Biochemist: The target is BclA C-terminal domain-containing protein, from Bacillus. Every structure and every outcome discussed here is a model's prediction; none has been measured in an experiment.
Target sequence: MEEVIVGLKGLNWCPRTGGRSRCYWCDSPAGTPIPVTIASIGNSNAQTISPGTNIQFNQVFEINTITFNDTSDTLTVLETGVYDINFSASTTFPGSSPFGFGISFNGQPPTRNFSTNVISSAVSFSTIVTLQTGTTIAVQPTANTISIPNTGDTTATLSVFRIY
Starting minibinder, and so the incumbent: DDKARKIRIKRQKRIIVRHLKQFAKEVKDDEGMYDLLKKKVKKFENEDDDDEFSDDDFKYIIKLMQKLQQKDLTFDEWKKILKKILDII

Backbone model:
Amino acid sequence: MEEVIVGLKGLNWCPRTGGRSRCYWCDSPAGTPIPVTIASIGNSNAQTISPGTNIQFNQVFEINTITFNDTSDTLTVLETGVYDINFSASTTFPGSSPFGFGISFNGQPPTRNFSTNVISSAVSFSTIVTLQTGTTIAVQPTANTISIPNTGDTTATLSVFRIY
Amino acid sequence: DDKARKIRIKRQKRIIVRHLKQFAKEVKDDEGMYDLLKKKVKKFENEDDDDEFSDDDFKYIIKLMQKLQQKDLTFDEWKKILKKILDII
């Protein structure tokens, strides 16, 4: 392209041209993936979590245009849009108590629409939801205290991505 | 161009199929709807050359799926919305 337009296209540094004055052309350099709005986080630690308390995530696999807080339990979306939310976990199932997980939006207890019952030692749960800028997302037990084991690998994952 | 369209359709189908498989748990005691759902999902997932699946089709299905999560639906209303999705795919 005469590949770079010249100008004061914002005085931002452009990695492709090594300069600022010609930086049109670096908008989406050829072969560079276009970023997606996503957070993908996981847990590899053992946890015991009570209702009203958030699951902790010690692993960040990918994060872009969603923030993850310092206490490692809460995502915040930065854009209004329609999101696909996916949660999975392996649990220590005590055999006699009802269990469930749900999505806590803005610190509120999970509602039935965004929750699932756990009837075995594994859960997988997906939902689609329209969220406003600044909405927080966490995962909580919905019934009884539940344990997530340490198996030496990832035992819970939360994935949030904008689909439009 | 053509490759990008096929990648988009494949991604959109995967999103829809993942959520439809979750809905199958809600109708497993309704043999008619359960059989219909499994048949439609299998066909939709395996079709290679669906160049006619548009962004508008995708967004409409997503809107219907969001309605399925409303807690004030009767089971009959819920099934009617699910049927609309299955008629599109």
Take R8M first. R8 sits on helix 1 and has no lasting contact with the target. Is predicted binding diminished in the R8M variant?

Structural biologist: No, it is predicted to be undiminished, about level with the incumbent, which stays as it is. M8 only grazes target V6. The pose shifts a little: binder K71 now packs against target R112, while the backbone hydrogen bond from Q69 to N113 is lost. Swapping a charge for a greasy side chain probably matters little where the target is hardly touched.

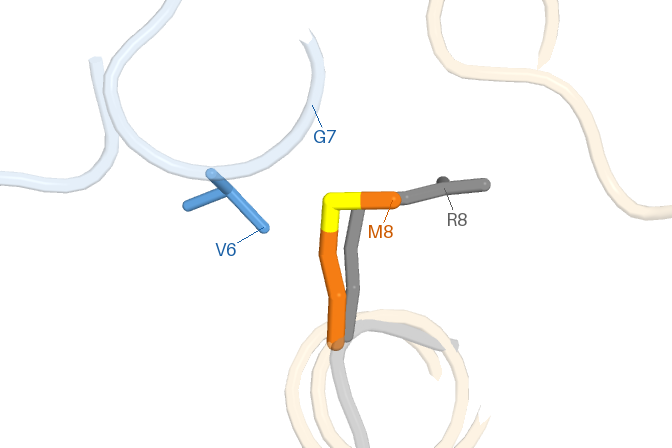
R8M, with the old side chain in gray, the new one in orange, and target residues V6 and G7 in blue. Dashes in these pictures mark polar contacts in a single prediction; some don't hold up in repeat predictions, and the text doesn't count them.

Biochemist: Next, four substitutions together: H19R, Q66W, Q70Y and K71N. On helix 1, H19 hydrogen-bonds to target D84 and packs against D84, S126, T127 and I128. On helix 3, Q66 packs on I128 and hydrogen-bonds to T130. Q70 and K71, in the loop after it, only brush N113, and K71 also brushes R112. Does the set cost us anything in predicted binding?

Structural biologist: Yes, a large loss is predicted, and the incumbent stays. The model finds no pose it trusts, so there are no new contacts to read. Two well-connected residues changed at once, and the blame can't be divided among the four.

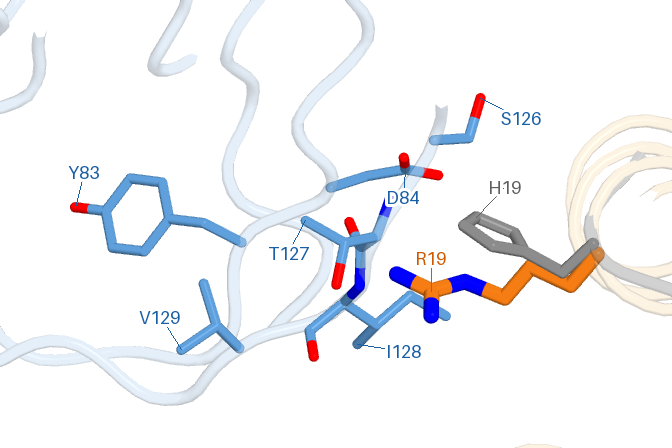
H19R laid onto the incumbent's pose, with target residues D84, S126, T127 and I128 among those drawn.

Biochemist: Now R11Y, R18Q, F58I and K71Q. On helix 1, R11 skims F161, R162 and I163, while R18 forms a salt bridge with D84 and a hydrogen bond to N86. F58, on helix 3, packs on Y164. K71 is the loop residue near R112 and N113. If the binder carried all four, would its predicted binding get stronger?

Structural biologist: No, it would be expected to weaken severely, so the incumbent remains. Y11 does pack on F161, but Q18 and I58 hold nothing steadily, and Q71 merely grazes R112. Q22 also loses its contacts with S126, and I62 its packing on I163. One likely factor is that glutamine is uncharged and can't replace the salt bridge to D84, though the four changes aren't separated.

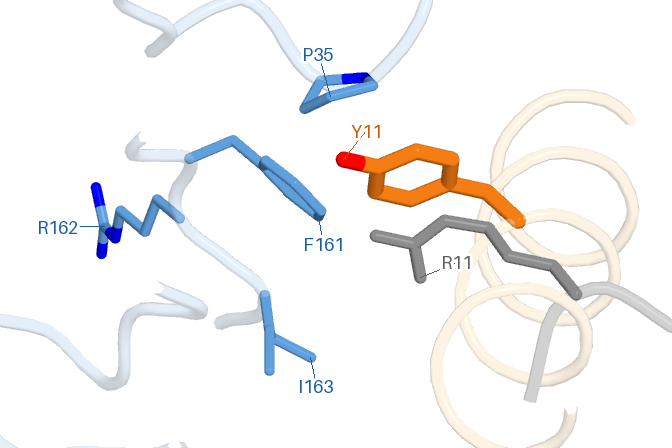
R11Y, with target residues P35, F161, R162 and I163.

Biochemist: The next candidate has R18T, H19L, K59I and Q66F. R18 and H19 both engage D84, with R18 also reaching N86 and H19 lying over S126 to I128. K59, on helix 3, packs on Y164, and Q66 holds I128 and T130. Does this set weaken the predicted interaction?

Structural biologist: Yes, the model expects it to be far weaker, and the incumbent is kept. Again there is no trustworthy pose. Neither threonine nor leucine carries a positive charge to set against D84, which may contribute, but the individual effects stay hidden.

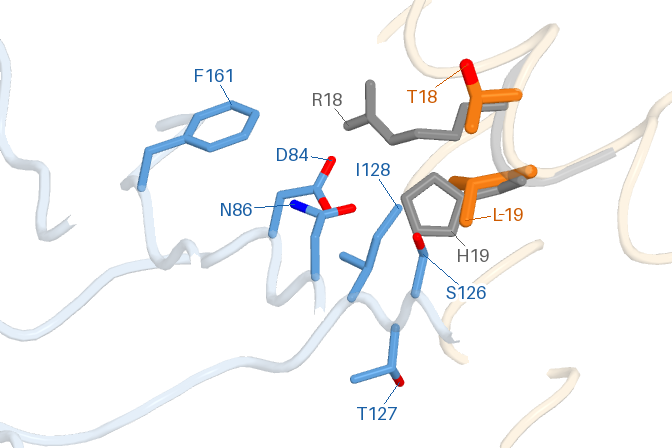
H19L and R18T laid onto the incumbent's pose, with target residues D84, N86, S126, T127, I128 and F161.

Biochemist: Position 19 again, in another group: R11L, H19Y, Q66M and K71N. The old contacts are as before: R11 skimming F161 to I163, H19 on D84 and its neighbors, Q66 on I128 and T130, K71 at the edge. Determine whether predicted binding rises.

Structural biologist: It stays about flat by prediction, so the incumbent doesn't change. Y19 keeps the hydrogen bond to D84 and all of the histidine's packing, and its side chain adds a hydrogen bond to the backbone of T127. M66 packs on I128 and V129 but gives up the bond to T130. L11 and N71 hold nothing steady. Tyrosine, like histidine, pairs a ring with a polar group, which probably helps it stand in here.

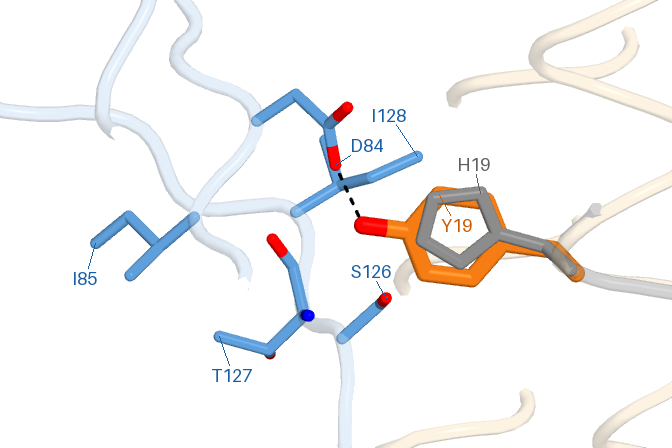
H19Y, with target residues D84, I85, S126, T127 and I128.

Biochemist: A single substitution: F58H. F58 is the helix 3 residue packed on target Y164. Where does this candidate land relative to the incumbent?

Structural biologist: Far below it, by prediction; the incumbent holds. Yet H58 still packs on Y164 and even gains a hydrogen bond to it. What disappears is nearby, where I62 no longer packs on I163. Perhaps the more polar ring suits this greasy patch less well, but the contacts alone don't account for so large a drop.

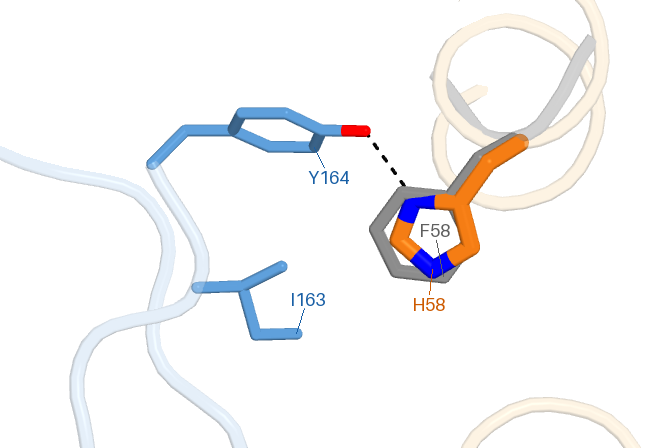
F58H, with target residues I163 and Y164.

Biochemist: Four more: I15M, H19N, K25N and Q69K. I15, on helix 1, packs on F161. H19 has its D84 bond and broad packing. K25, further along helix 1, grazes S124. Q69, near the end of helix 3, makes a backbone hydrogen bond to N113, and its side chain bonds to T127 and to the backbone of I128. Is predicted binding diminished?

Structural biologist: Yes, greatly diminished by prediction, and the incumbent stands. No dependable pose comes out. Three of the four positions had real contacts to lose, so the result can't be pinned on any one of them.

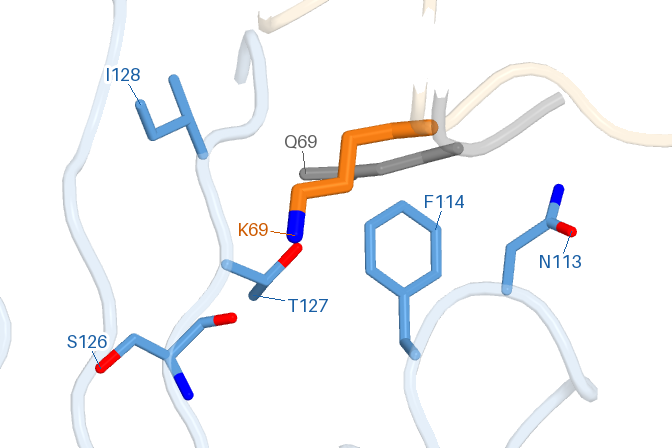
Q69K laid onto the incumbent's pose, with target residues N113, F114, S126, T127 and I128.

Biochemist: I62L, alone. I62 sits on helix 3 against I128, I163 and Y164. Does it cost us anything in predicted binding?

Structural biologist: No cost is predicted; binding holds at about the same level, and the incumbent is unchanged. L62 keeps I163 and Y164 but lets go of I128, while F58 picks up packing on I163. Leucine is as large and as greasy as isoleucine, which likely explains the tolerance.

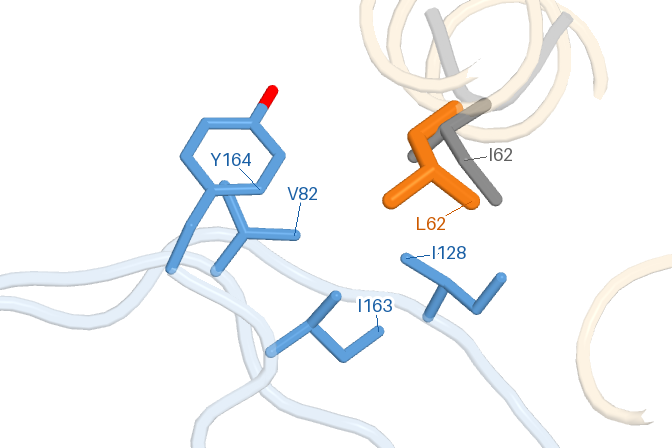
I62L, with target residues V82, I128, I163 and Y164.

Biochemist: I15R, also alone, where I15 packs on F161. If the binder carried it, would its predicted binding get stronger?

Structural biologist: No, it would be expected to weaken drastically. The incumbent stays, and the model has no reliable pose for the variant. The probable reason is that a long, charged side chain replaces a greasy one that was resting on an aromatic ring.

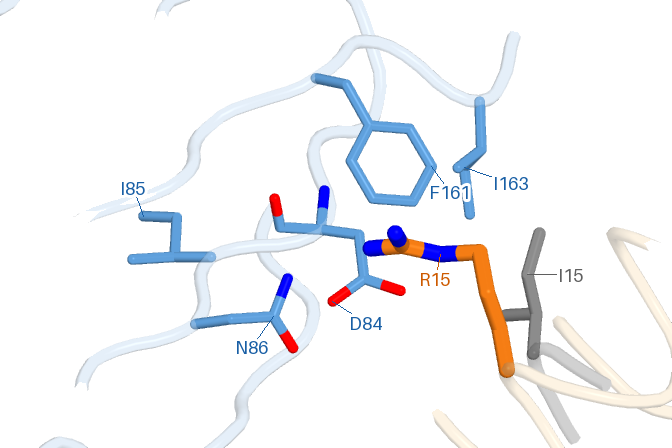
I15R laid onto the incumbent's pose, with target residues D84, I85, N86, F161 and I163.

Biochemist: Q66Y by itself. Q66 packs on I128 and hydrogen-bonds to T130. Does tyrosine weaken the predicted interaction?

Structural biologist: Yes, very strongly by prediction, so the incumbent is retained. The pose is lost here too, this time with only one residue changed. A bulky ring may not fit where the slimmer glutamine lies.

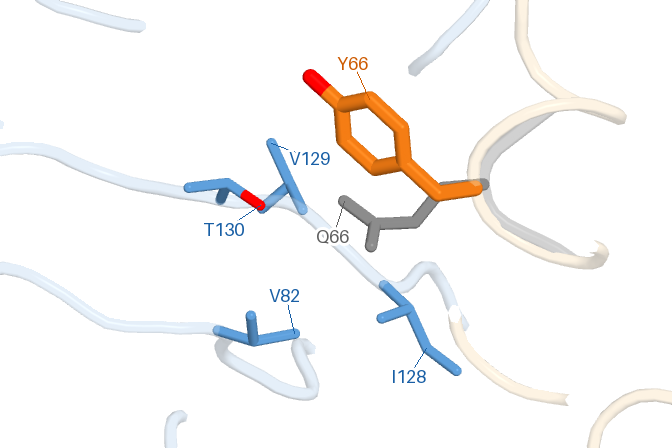
Q66Y laid onto the incumbent's pose, with target residues V82, I128, V129 and T130.

Biochemist: R18Y alone removes the residue that has the salt bridge to D84 and the hydrogen bond to N86. Determine whether predicted binding rises.

Structural biologist: It falls, by a plain margin in the predictions, and the incumbent remains. Y18 just touches N86 and S126. Around it, H19 loses its packing on S126 and T127, and Q22 its hydrogen bond to the backbone of S126. Losing the positive charge opposite D84 is the likeliest cause.

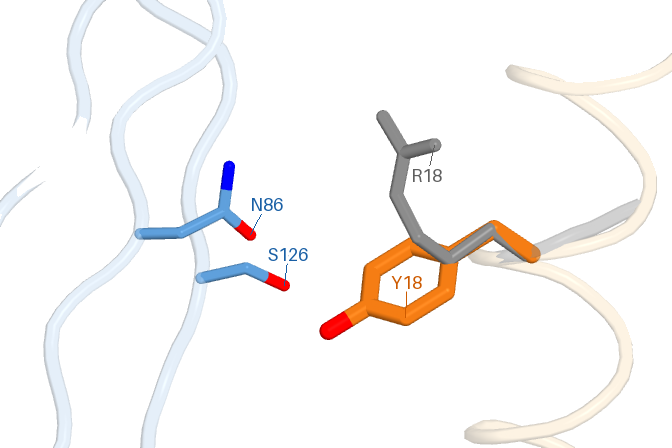
R18Y, with target residues N86 and S126.

Biochemist: Q69A, alone. The glutamine's side chain bonds to T127 and to the backbone of I128, and its own backbone bonds to N113. Where does the alanine candidate land relative to the incumbent?

Structural biologist: Above it, by prediction, so Q69A is carried forward in the new incumbent. The two side-chain bonds go, but the backbone bond to N113 survives, and A69 packs on F114. Elsewhere, R18 now also packs on F161, and Q22 trades S126 for a hydrogen bond and packing at S124. A small, nonpolar side chain probably sits more easily beside F114's ring than a polar one.

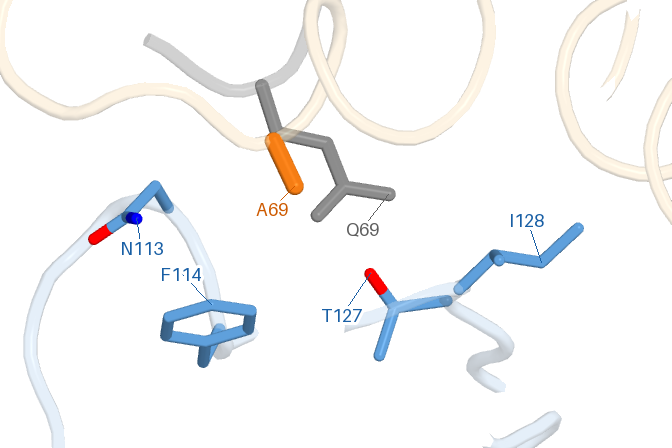
Q69A, with target residues N113, F114, T127 and I128.

Biochemist: On that new incumbent, try H19I, I62F, A69T and K71T. H19 now hydrogen-bonds to both D84 and S126 and still packs from S126 to I128. I62 packs on I128 and Y164, A69 is as you describe, and K71 grazes N113. Is predicted binding diminished?

Structural biologist: Yes, severely so by prediction; the incumbent with A69 stays. No pose is credible. Isoleucine can't make the histidine's side-chain hydrogen bonds, which may be part of it, but three other changes came along.

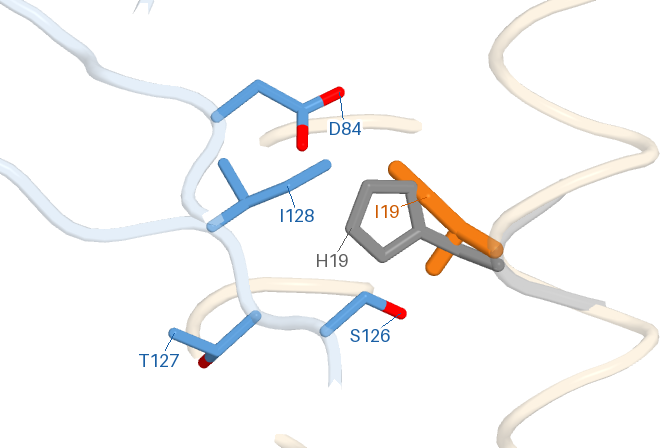
H19I laid onto the incumbent's pose, with target residues D84, S126, T127 and I128.

Biochemist: I15L, R18K, K25W and I62V, all together. I15 packs on F161. R18 has D84, N86 and F161. The binder's K25 now hydrogen-bonds to S124, and I62 packs on I128 and Y164. Does the set cost us anything in predicted binding?

Structural biologist: Yes, a great deal is predicted to be lost, and the incumbent stays. L15 packs on F161 and adds I163. K18 keeps the salt bridge and the N86 bond, but swaps F161 for target W13. The binder's new W25 holds nothing steady, V62 loses I128, and Q22 loses S124. Valine's smaller side chain may explain the gap at I128, though not the whole fall.

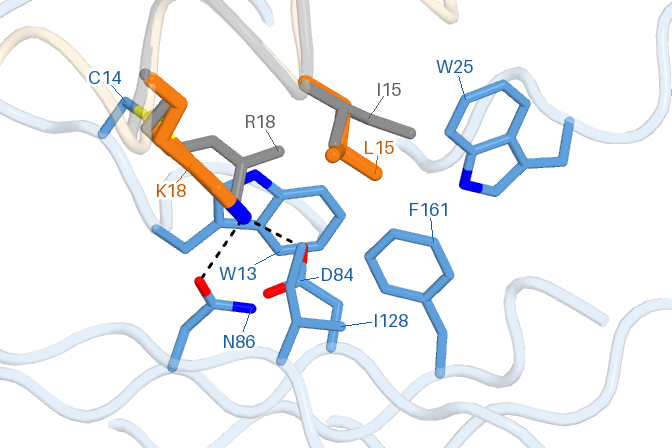
R18K and I15L, with target residues W13, C14, W25, D84, N86, I128 and F161.

Biochemist: Then A4Y, I7F, K59R and K71P. A4 and I7, early in helix 1, have no steady target contact. K59 packs on Y164, and K71 grazes N113. If the binder carried all four, would its predicted binding get stronger?

Structural biologist: Yes, it is expected to get stronger, and all four substitutions join Q69A in the incumbent. Y4 and F7 both pack on the target's W25, which neither old residue reached. R59 still packs on Y164, and P71 still only grazes N113. Aromatic side chains beside a tryptophan are a plausible source of the gain, but the four weren't tested apart.

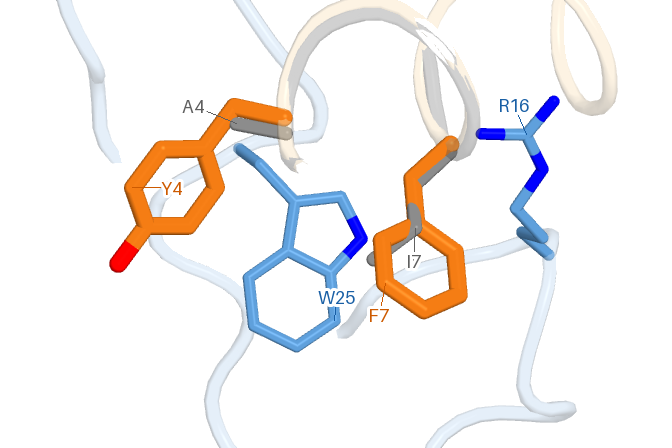
I7F and A4Y, with target residues R16 and W25.

Biochemist: So which design is best overall, and what does this target want from a binder?

Structural biologist: The best is this last incumbent, predicted to bind far better than the starting design.
Final sequence: DDKYRKFRIKRQKRIIVRHLKQFAKEVKDDEGMYDLLKKKVKKFENEDDDDEFSDDDFRYIIKLMQKLAQPDLTFDEWKKILKKILDII

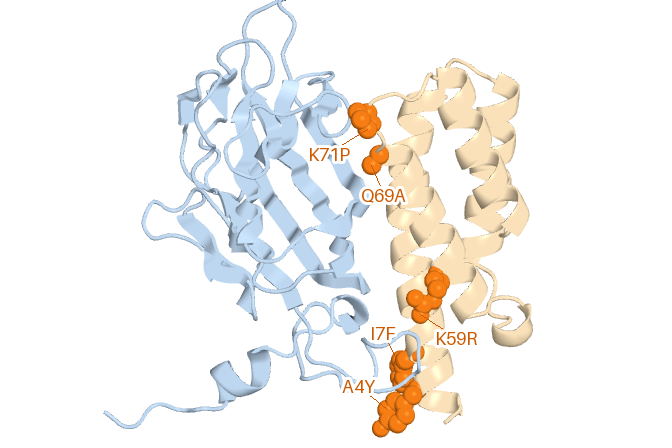
The whole final complex, with the target in pale blue, the binder in pale orange, and the side chains that differ from the start as orange spheres.

Structural biologist: Helix 1 carries one half of the interface. The predictions favor a greasy residue at 15 against F161; arginine there fails on its own, while leucine and methionine appear only in losing groups. Position 18 favors arginine, facing D84. Tyrosine alone is worse, and lysine kept the salt bridge within a losing group, so charge may not be sufficient. Position 19 seems to want a side chain that both hydrogen-bonds to D84 and packs widely: histidine does, and tyrosine held level in a group.

Biochemist: And helix 3?

Structural biologist: Phenylalanine is favored at 58, by Y164, and histidine isn't an adequate substitute. Position 62 accepts isoleucine or leucine. Position 66 favors glutamine, perhaps methionine, but not tyrosine; the other large rings tried there were in losing groups. Position 69 favors small, nonpolar alanine beside F114.

Biochemist: What about the edges, and what should be avoided?

Structural biologist: Aromatics at 4 and 7 look promising against the target's W25, with their separate shares unknown. Position 8 offers little either way. Avoid placing a charge on F161, giving up the positive charge facing D84, or forcing a bulky ring in at 66.